# Editing an antibody Fv against a four helix bundle protein

The target is a four helix bundle protein from Bacteroidota.

Target sequence: MRNYRNYDVWEKAHKLVLFVYREILICFPAAEQRDLMSQMKRAAYSVPLNFVEGCGRNTDKDFAHFLDNSFGSLQELEYTGLLAHDLEYIGNEKYQRLGLIIDEVKAKLINLIKAIRKQ

Starting Fv, numbered sequentially along each chain: VH: QVQLVQSGAEVKKPGASVKVSCKGSGYTFTSYDLHWVRQAPGQRLEWIGEIDPRTGQPKYNQKFKGRVTLTVDISASTAYMELSSLRSEDTAVYYCARLLRNPKGIALDIWGQGTLVTVSS VL: DVVMTQSPLSLPVTPGEPASISCRSSQSLDSEYGYILLNWYLQKPGQSPQLLIYGVSNRASGVPDRFSGSGSGTDFTLKISRVEAEDVGVYYCMQMQHEPPTFGQGTKVEIK

Folding the sequences together gives this model.
């Protein structure tokens, strides 16, 4: 079993969730609260949440599977961010900053997945 | 190819206005904020402001408050910077530049060729 | 406004030798979210600025390996491992972390 607090990818994923809540969700119209905004929230917090669940697993195979789920949630966050941007809920600057944070988490997550699978 | 092409040099008297154009080509004009930066002779670069071409929403350096207006014409893929109440201190080369997200950073990656604005009596 | 202070302001160099330029900010450029928006530009004589380094240490496309950047907080450095004749011009650091974005004074690199 692993302590998730020892992982830089977890720390960056946590900061990503904070950025989404503090900077992105405040830009949504009230009408999206139960729709796009809800989907984006779930995608965001599922990134570190899947990582944390994987850390509680006994085998590297199970850990890697939850890292795959974390990566999938990160891609959902990326897409919901693209959609919010195309709908003009968030401006170019906020979308670019979101993308920068997502790309960092993505890179760290890919590197960890490769390391666990010895690739 | 990605480029920003600016309008030609201008000579103005104090108190006049100048409007500099910046035409983008080779990329999706509305996907990138445009910034304006100037450089007086022998001086450092100075940020003037930025505009989101999708919304037309500008942001200005407080130093230029009330004197600068940034606009876009999406159909022409062209941004404009208008500076009013010109003073001799406004003599500078004015640049437009595109803001791009790169891995691990955000930067002004493509710059126009610059437009010399000379303010003299 | 965040003041960016470069040193030296003039840097005469011999081709083939290393060069180092310092940039200091009046406020920390560290981000809660882990990114640092500190960029370096080269303005060759008679030209527009061109991007060299973004995000402290990342080379822009087409920029040679001899250029490298480092730093955090308030202190940043651009290094050229082996200066070439084509590297002459004025080097600027730029921060985009705090509004408004601001530039350093410039460091003029020239062949002695």
């Amino acid at each position: 079993m692993r302590n998730y607090r020892n992982y830089d990818v977890w720390e960056k994923a946590h900061k990503l969730v904070l950025f989404v809540y503090r900077e992105i969700l405040i830009c949504f119209p009230a009408a999206e609260q139960r729709d796009l905004m809800s989907q984006m929230k779930r995608a965001a917090y599922s990134v570190p949440l899947n990582f944390v669940e994987g850390c509680g697993r006994n085998t590297d195979k199970d850990f890697a599977h939850f890292l795959d789920n974390s990566f999938g949630s990160l891609q959902e966050l990326e897409y919901t961010g693209l959609l919010a941007h195309d709908l003009e809920y968030i401006g170019n600057e906020k979308y670019q900053r979101l993308g920068l944070i997502i790309d960092e988490v993505k890179a760290k997550l890919i590197n960890l997945i490769k390391a666990i699978r010895k690739q | 190819q990605v480029q920003l092409v600016q309008s030609g040099a201008e000579v103005k008297k104090p108190g006049a206005s100048v409007k500099v154009s910046c035409k983008g080509s080779g990329y999706t004009f509305t996907s990138y904020d445009l910034h304006w930066v100037r450089q007086a002779p022998g001086q450092r670069l100075e940020w003037i402001g930025e505009i989101d071409p999708r919304t037309g929403q500008p942001k200005y350096n407080q130093k230029f408050k009330g004197r600068v207006t940034l606009t876009v014409d999406i159909s022409a893929s062209t941004a404009y910077m208008e500076l009013s109440s010109l003073r001799s201190e406004d003599t500078a080369v004015y640049y437009c530049a595109r803001l791009l997200r790169n891995p691990k950073g955000i930067a002004l990656d493509i710059w126009g060729q610059g437009t010399l604005v000379t303010v003299s009596s | 406004d965040v003041v960016m202070t470069q040193s030296p302001l003039s840097l005469p160099v011999t081709p083939g030798e290393p060069a180092s330029i310092s940039c200091r900010s009046s406020q920390s450029l560290d981000s809660e979210y882990g990114y640092i928006l500190l960029n370096w530009y080269l303005q060759k004589p008679g030209q527009s600025p061109q991007l060299l380094i973004y995000g402290v240490s990342n080379r822009a496309s087409g920029v040679p390996d001899r250029f490298s950047g480092s730093g955090s907080g308030t202190d940043f450095t651009l290094k050229i491992s082996r200066v070439e004749a084509e590297d002459v011009g004025v080097y600027y650091c730029m921060q985009m972390q705090h509004e408004p974005p601001t530039f350093g004074q410039g460091t003029k690199v020239e062949i002695k």

Every structure and outcome here comes from a computational prediction, and none has been measured in the laboratory.

## 1. VL Gly34Trp

What does VL Gly34Trp do to binding? Predicted binding suffers badly. This CDR-L1 glycine only grazes target Lys12 and Glu104, and with tryptophan the Fv cannot be placed reliably. The loop may lack room for an indole, or may need glycine's flexibility.

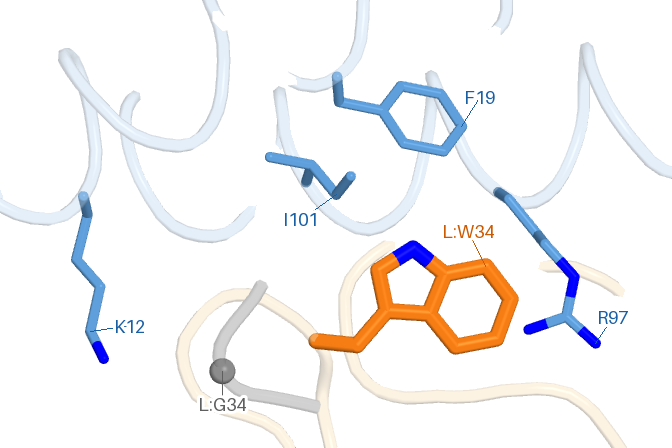
VL Gly34Trp is overlaid on the starting pose near target Lys12, Phe19 and Ile101, with the old residue gray, the new orange and the target blue. Each close-up shows one of several predicted models, with close polar atoms joined by dashes; the text counts only contacts that most of the models share.

## 2. VH Pro103Ser

Is VH Pro103Ser likely to make the binder stickier? Yes, it is predicted to be much stickier, and this variant becomes the current lead. In CDR-H3, proline only brushes target Leu100, whereas serine rests against target Asp103 and Glu104.

The pose also shifts: VH Asp33 moves its hydrogen bond from target Asn92 to Gln96, VH Asp52 bonds to target His85, and VH Glu50 no longer sits near the like charge of target Glu93. Removing proline's ring may let the loop, and the whole Fv with it, settle better.

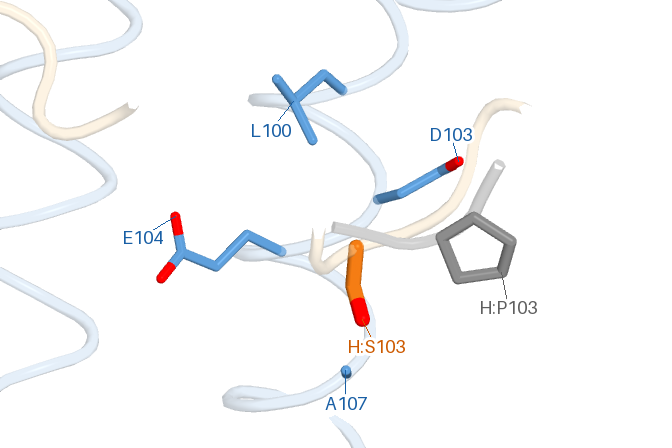
VH Pro103Ser is shown with target Leu100, Asp103 and Glu104.

## 3. VH Gln57His + VL Tyr35Glu

Does VH Gln57His + VL Tyr35Glu reduce affinity? Yes, computed affinity falls sharply. VH His57 loses glutamine's backbone hydrogen bond with target Asn92. VL Tyr35 lies across target Arg97, Leu100 and Ile101, while glutamate forms a salt bridge with Arg97 but gives up Ile101. CDR-H2 contacts with target His85 and Asp86 also disappear. Either edit could be responsible.

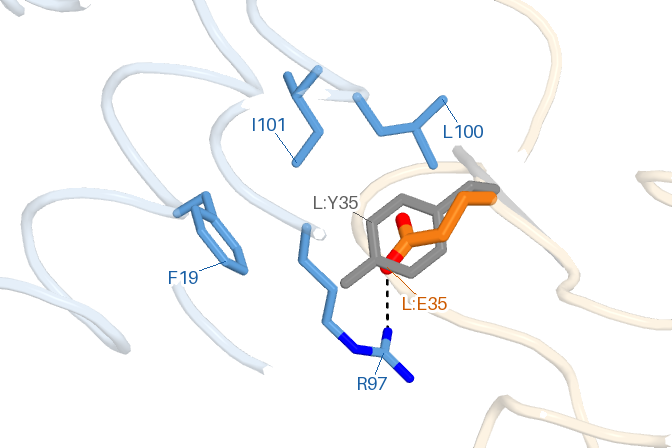
VL Tyr35Glu is shown with target Arg97, Leu100 and Ile101.

## 4. VH Ser103His + VH Ile106His

Would you expect VH Ser103His + VH Ile106His to help the binder engage? No, it is expected to hinder engagement severely. In the current lead, VH Ser103 meets target Asp103 and Glu104, and VH Ile106 nestles against target Gln96, Arg97 and Leu100. The variant has no dependable pose. Polar rings may fit poorly where a small residue and a hydrophobic one sit.

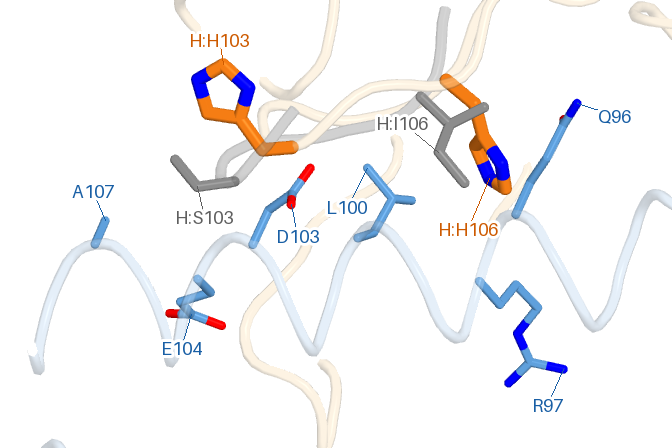
VH Ser103His + VH Ile106His is shown with target Gln96, Arg97, Leu100, Asp103 and Glu104.

## 5. VH Arg54His + VH Ser103Ala

Is VH Arg54His + VH Ser103Ala an upgrade? Yes, it is a predicted upgrade, and both edits join the current lead. In CDR-H2, histidine replaces arginine's salt bridge to target Asp86 with a hydrogen bond. Nearby, VH Gln57 gains packing against target Glu88, while VH Asp52 loses packing against target His85.

Alanine keeps serine's contacts with target Asp103 and Glu104, suggesting that the hydroxyl is dispensable. Neither edit can be credited alone.

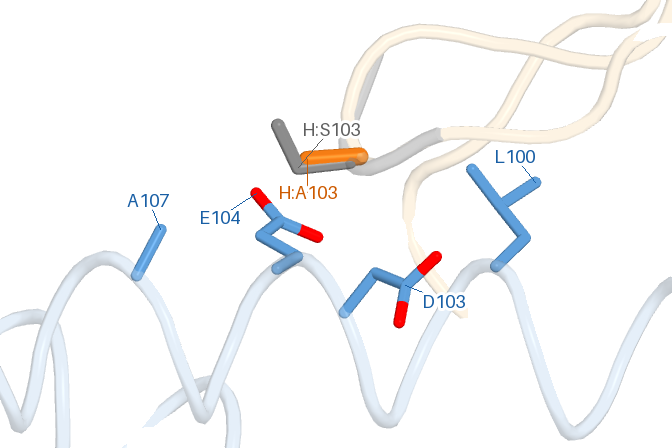
VH Ser103Ala is shown with target Leu100, Asp103 and Glu104.

## 6. VL Tyr35Pro

How does VL Tyr35Pro affect binding? The modelled effect is strongly unfavourable. The aromatic ring covering target Arg97, Leu100 and Ile101 is removed, and no trustworthy pose emerges. Proline offers far less surface to that patch and may also distort CDR-L1.

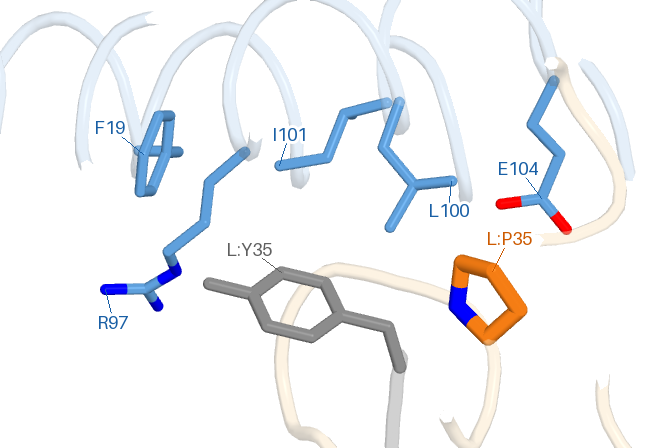
VL Tyr35Pro is shown with target Arg97, Leu100 and Ile101.

## 7. VL Tyr33Leu + VL Gln97Lys

Should VL Tyr33Leu + VL Gln97Lys make the binder stickier? No, it is predicted to be far less sticky. VL Tyr33 leans on target Leu18, Phe19 and Glu23 and hydrogen-bonds to Glu23, while VL Gln97 makes a backbone hydrogen bond with target Arg97. The variant's placement is uncertain. Leucine lacks both ring and hydroxyl, and lysine may repel the target arginine.

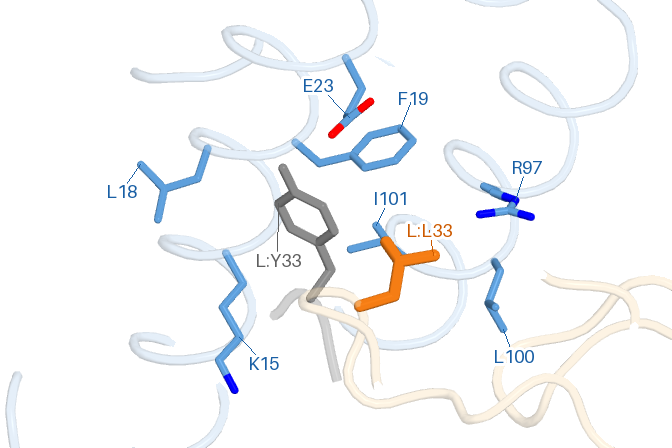
VL Tyr33Leu is overlaid on the earlier pose near target Leu18, Phe19 and Glu23.

## 8. VL Tyr33Trp + VL His98Trp

Does VL Tyr33Trp + VL His98Trp lower affinity? Yes, predicted affinity drops steeply, and no clear binding mode remains. Tryptophan keeps VL position 33 aromatic, but it is larger and lacks the hydroxyl that bonds to target Glu23. VL His98 only skims target Arg97, so added bulk there might instead disturb CDR-L3.

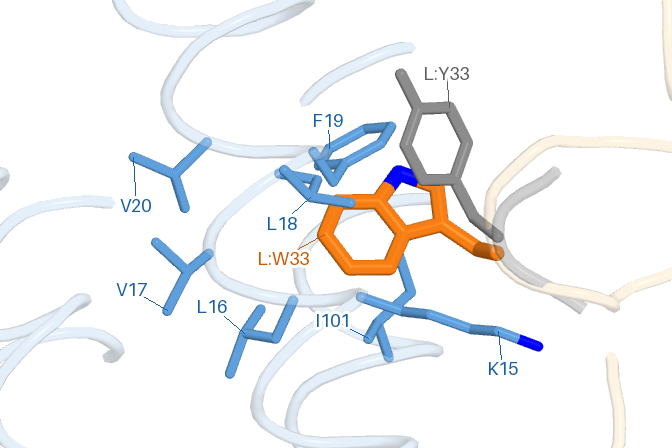
VL Tyr33Trp is overlaid on the earlier pose near target Lys15, Leu18 and Phe19.

## 9. VH Asn102Leu + VH Gly105Phe

Would VH Asn102Leu + VH Gly105Phe help engagement? No, modelled engagement is far poorer. Both original residues lightly touch target Leu100, and the asparagine also grazes target Asp103. The hydrophobic replacements yield no reliable complex. Asparagine and glycine often support turns, so they may matter chiefly for the shape of CDR-H3.

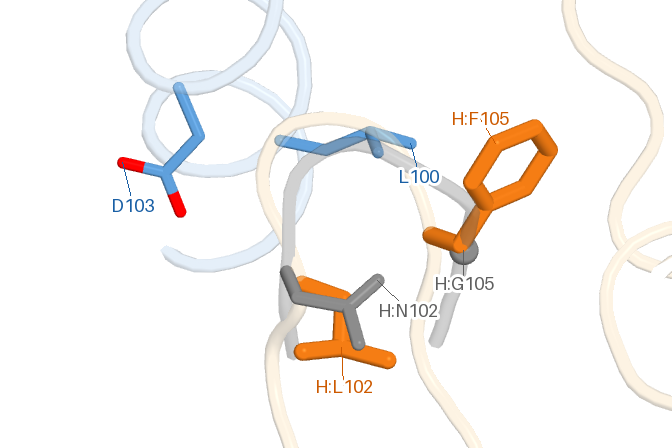
VH Asn102Leu + VH Gly105Phe is overlaid on the earlier pose near target Leu100 and Asp103.

## 10. VH Asn102Arg + VL Tyr33Gly

Is VH Asn102Arg + VL Tyr33Gly an upgrade? No, it is a large predicted downgrade. Arginine could in principle pair with target Asp103, which asparagine scarcely reaches, but there is no credible pose to support this. Glycine removes the entire side chain facing target Leu18, Phe19 and Glu23, which plausibly contributes to the loss.

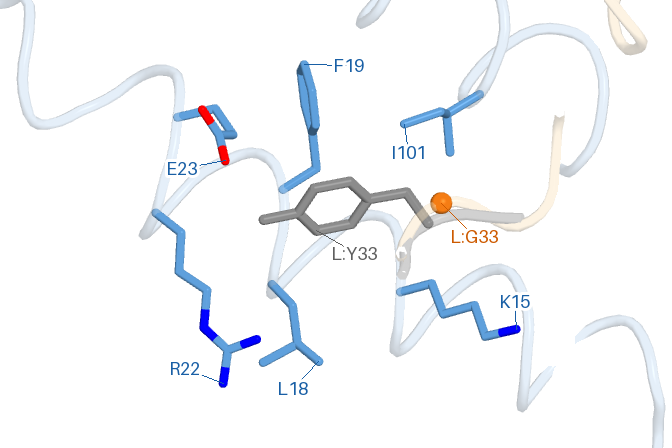
VL Tyr33Gly is overlaid on the earlier pose near target Leu18, Phe19 and Glu23.

## 11. VH Ala103Pro + VH Ile106Leu

What is the effect of VH Ala103Pro + VH Ile106Leu? Computed binding suffers greatly. Proline loses alanine's hold on target Asp103 and Glu104. Leucine keeps isoleucine's contact with target Arg97 but misses Gln96 and Leu100. Elsewhere, hydrogen bonds to target His85, Asp86 and Gln96 give way to bonds with Asn92. A stiffer backbone and different side-chain branching could each unseat CDR-H3.

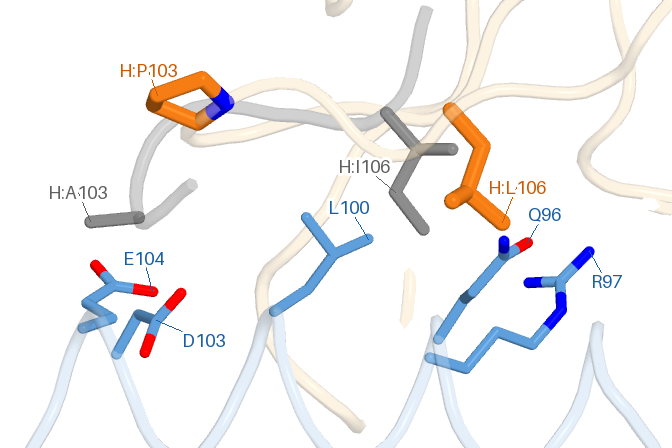
VH Ala103Pro + VH Ile106Leu is shown with target Gln96, Arg97, Leu100, Asp103 and Glu104.

## 12. VH Asp52Ser + VH Lys59Gln

Is VH Asp52Ser + VH Lys59Gln likely to make the binder stickier? Yes, it is predicted to be stickier, and the variant becomes the current lead. Serine gives up aspartate's hydrogen bond to target His85, only brushing His85 and Asn92. Glutamine trades lysine's faint contact with target Glu93 for an equally faint one with Asn92. VH His54 now packs against target Asp86 in place of VH Thr55. These contacts do not readily explain the gain.

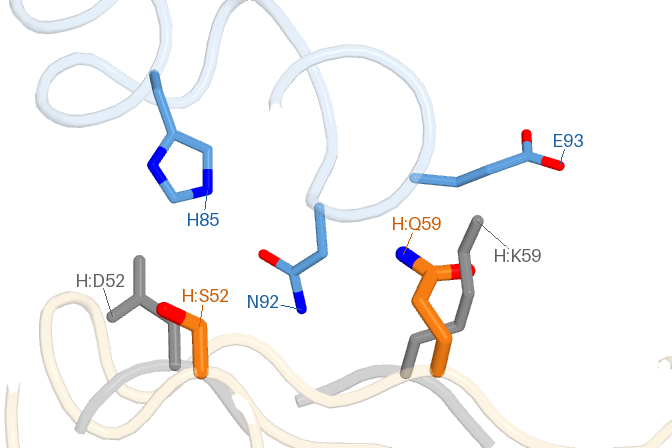
VH Asp52Ser + VH Lys59Gln is shown with target His85, Asn92 and Glu93.

## 13. VH Asn102Tyr + VL Tyr33Phe

Does VH Asn102Tyr + VL Tyr33Phe reduce affinity? Yes, modelled affinity falls a long way, and the pose becomes uncertain. Phenylalanine retains a ring for target Leu18 and Phe19 but cannot make tyrosine's hydrogen bond to Glu23. That bond may matter, or the bulky VH Tyr102 may fit badly where asparagine just skirts target Leu100 and Asp103.

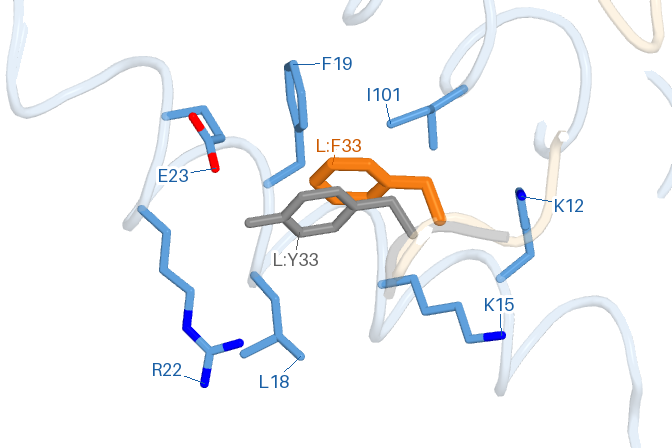
VL Tyr33Phe is overlaid on the earlier pose near target Leu18, Phe19 and Glu23.

## 14. VH Thr55Phe + VH Ala103Pro

Would you expect VH Thr55Phe + VH Ala103Pro to aid engagement? No, it is predicted to hinder it. Phenylalanine extends threonine's contact with target His85 to Leu82, Asp86 and Tyr95, and proline here keeps alanine's contacts with target Asp103 and Glu104. VH His54 loses its packing against target Asp86, but the contacts otherwise explain little. Loop strain from proline is one possibility.

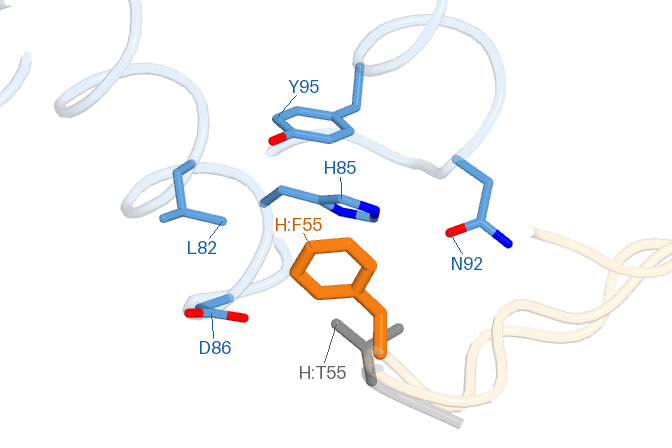
VH Thr55Phe is shown with target Leu82, His85, Asp86 and Tyr95.

## 15. VL Glu32Ala + VL Glu99Arg

Is VL Glu32Ala + VL Glu99Arg an upgrade? No, the prediction is more of a sidegrade, so the current lead stays. Alanine forfeits a salt bridge with target Arg22, while arginine turns a like-charge encounter with target Glu93 into a salt bridge. The loss and gain may cancel, or both may be small.

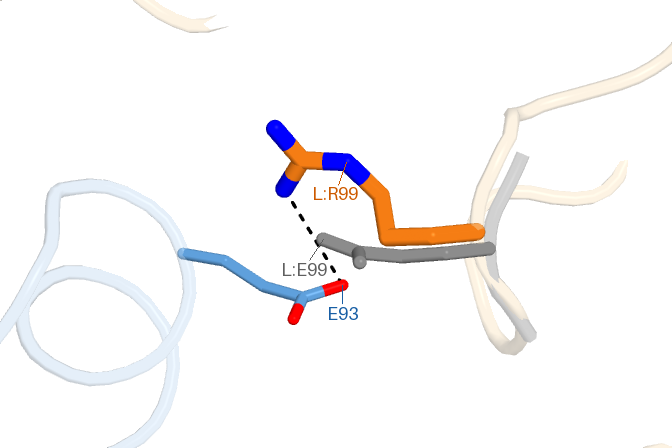
VL Glu99Arg is shown with target Glu93.

## 16. VL Tyr35Glu

What does VL Tyr35Glu do on its own? Predicted binding suffers heavily. As in variant 3, glutamate pairs with target Arg97 and touches Leu100 but loses Ile101. The backbone hydrogen bond between VL Met96 and target Arg97 also goes, as does VH His54's packing against target Asp86. A salt bridge apparently cannot replace a broad ring on this largely hydrophobic patch.

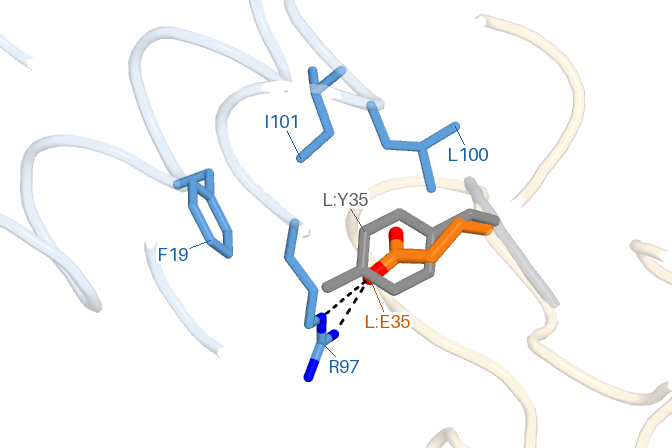
VL Tyr35Glu is shown with target Phe19, Arg97, Leu100 and Ile101.

## What this target wants from a binder

Variant 12 ranks highest, with predicted binding far better than the start. It carries VH Asp52Ser + VH Arg54His + VH Lys59Gln + VH Pro103Ala.

Final sequence: VH: QVQLVQSGAEVKKPGASVKVSCKGSGYTFTSYDLHWVRQAPGQRLEWIGEISPHTGQPQYNQKFKGRVTLTVDISASTAYMELSSLRSEDTAVYYCARLLRNAKGIALDIWGQGTLVTVSS VL: DVVMTQSPLSLPVTPGEPASISCRSSQSLDSEYGYILLNWYLQKPGQSPQLLIYGVSNRASGVPDRFSGSGSGTDFTLKISRVEAEDVGVYYCMQMQHEPPTFGQGTKVEIK

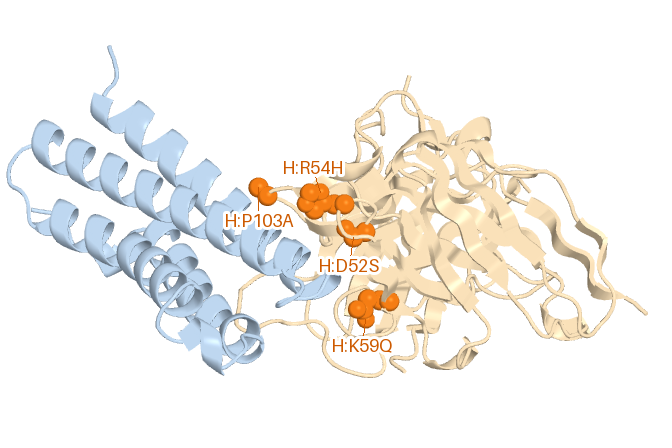
The final complex shows the target in pale blue, the binder in pale orange and the side chains that differ from the start as orange spheres.

The predictions favor close packing along the target helix from Gln96 to Glu104. That means a small residue, alanine or serine, at VH 103 and tyrosine at VL 35, the positions where single edits give the clearest evidence. VH Arg101, never varied, adds a salt bridge to target Asp103.

Paired edits suggest keeping VH Ile106 against target Leu100 and VL Tyr33 against target Leu18, Phe19 and Glu23. Near target His85, Asp86 and Asn92, the favored combination is polar and largely uncharged: VH Ser52, His54 and Gln59.

The predictions disfavor proline at VH 103, proline or glutamate at VL 35, and tryptophan at VL 34. Less certainly, they also argue against bulk at VH 102 and 105, where light contact with the target need not mean room to spare.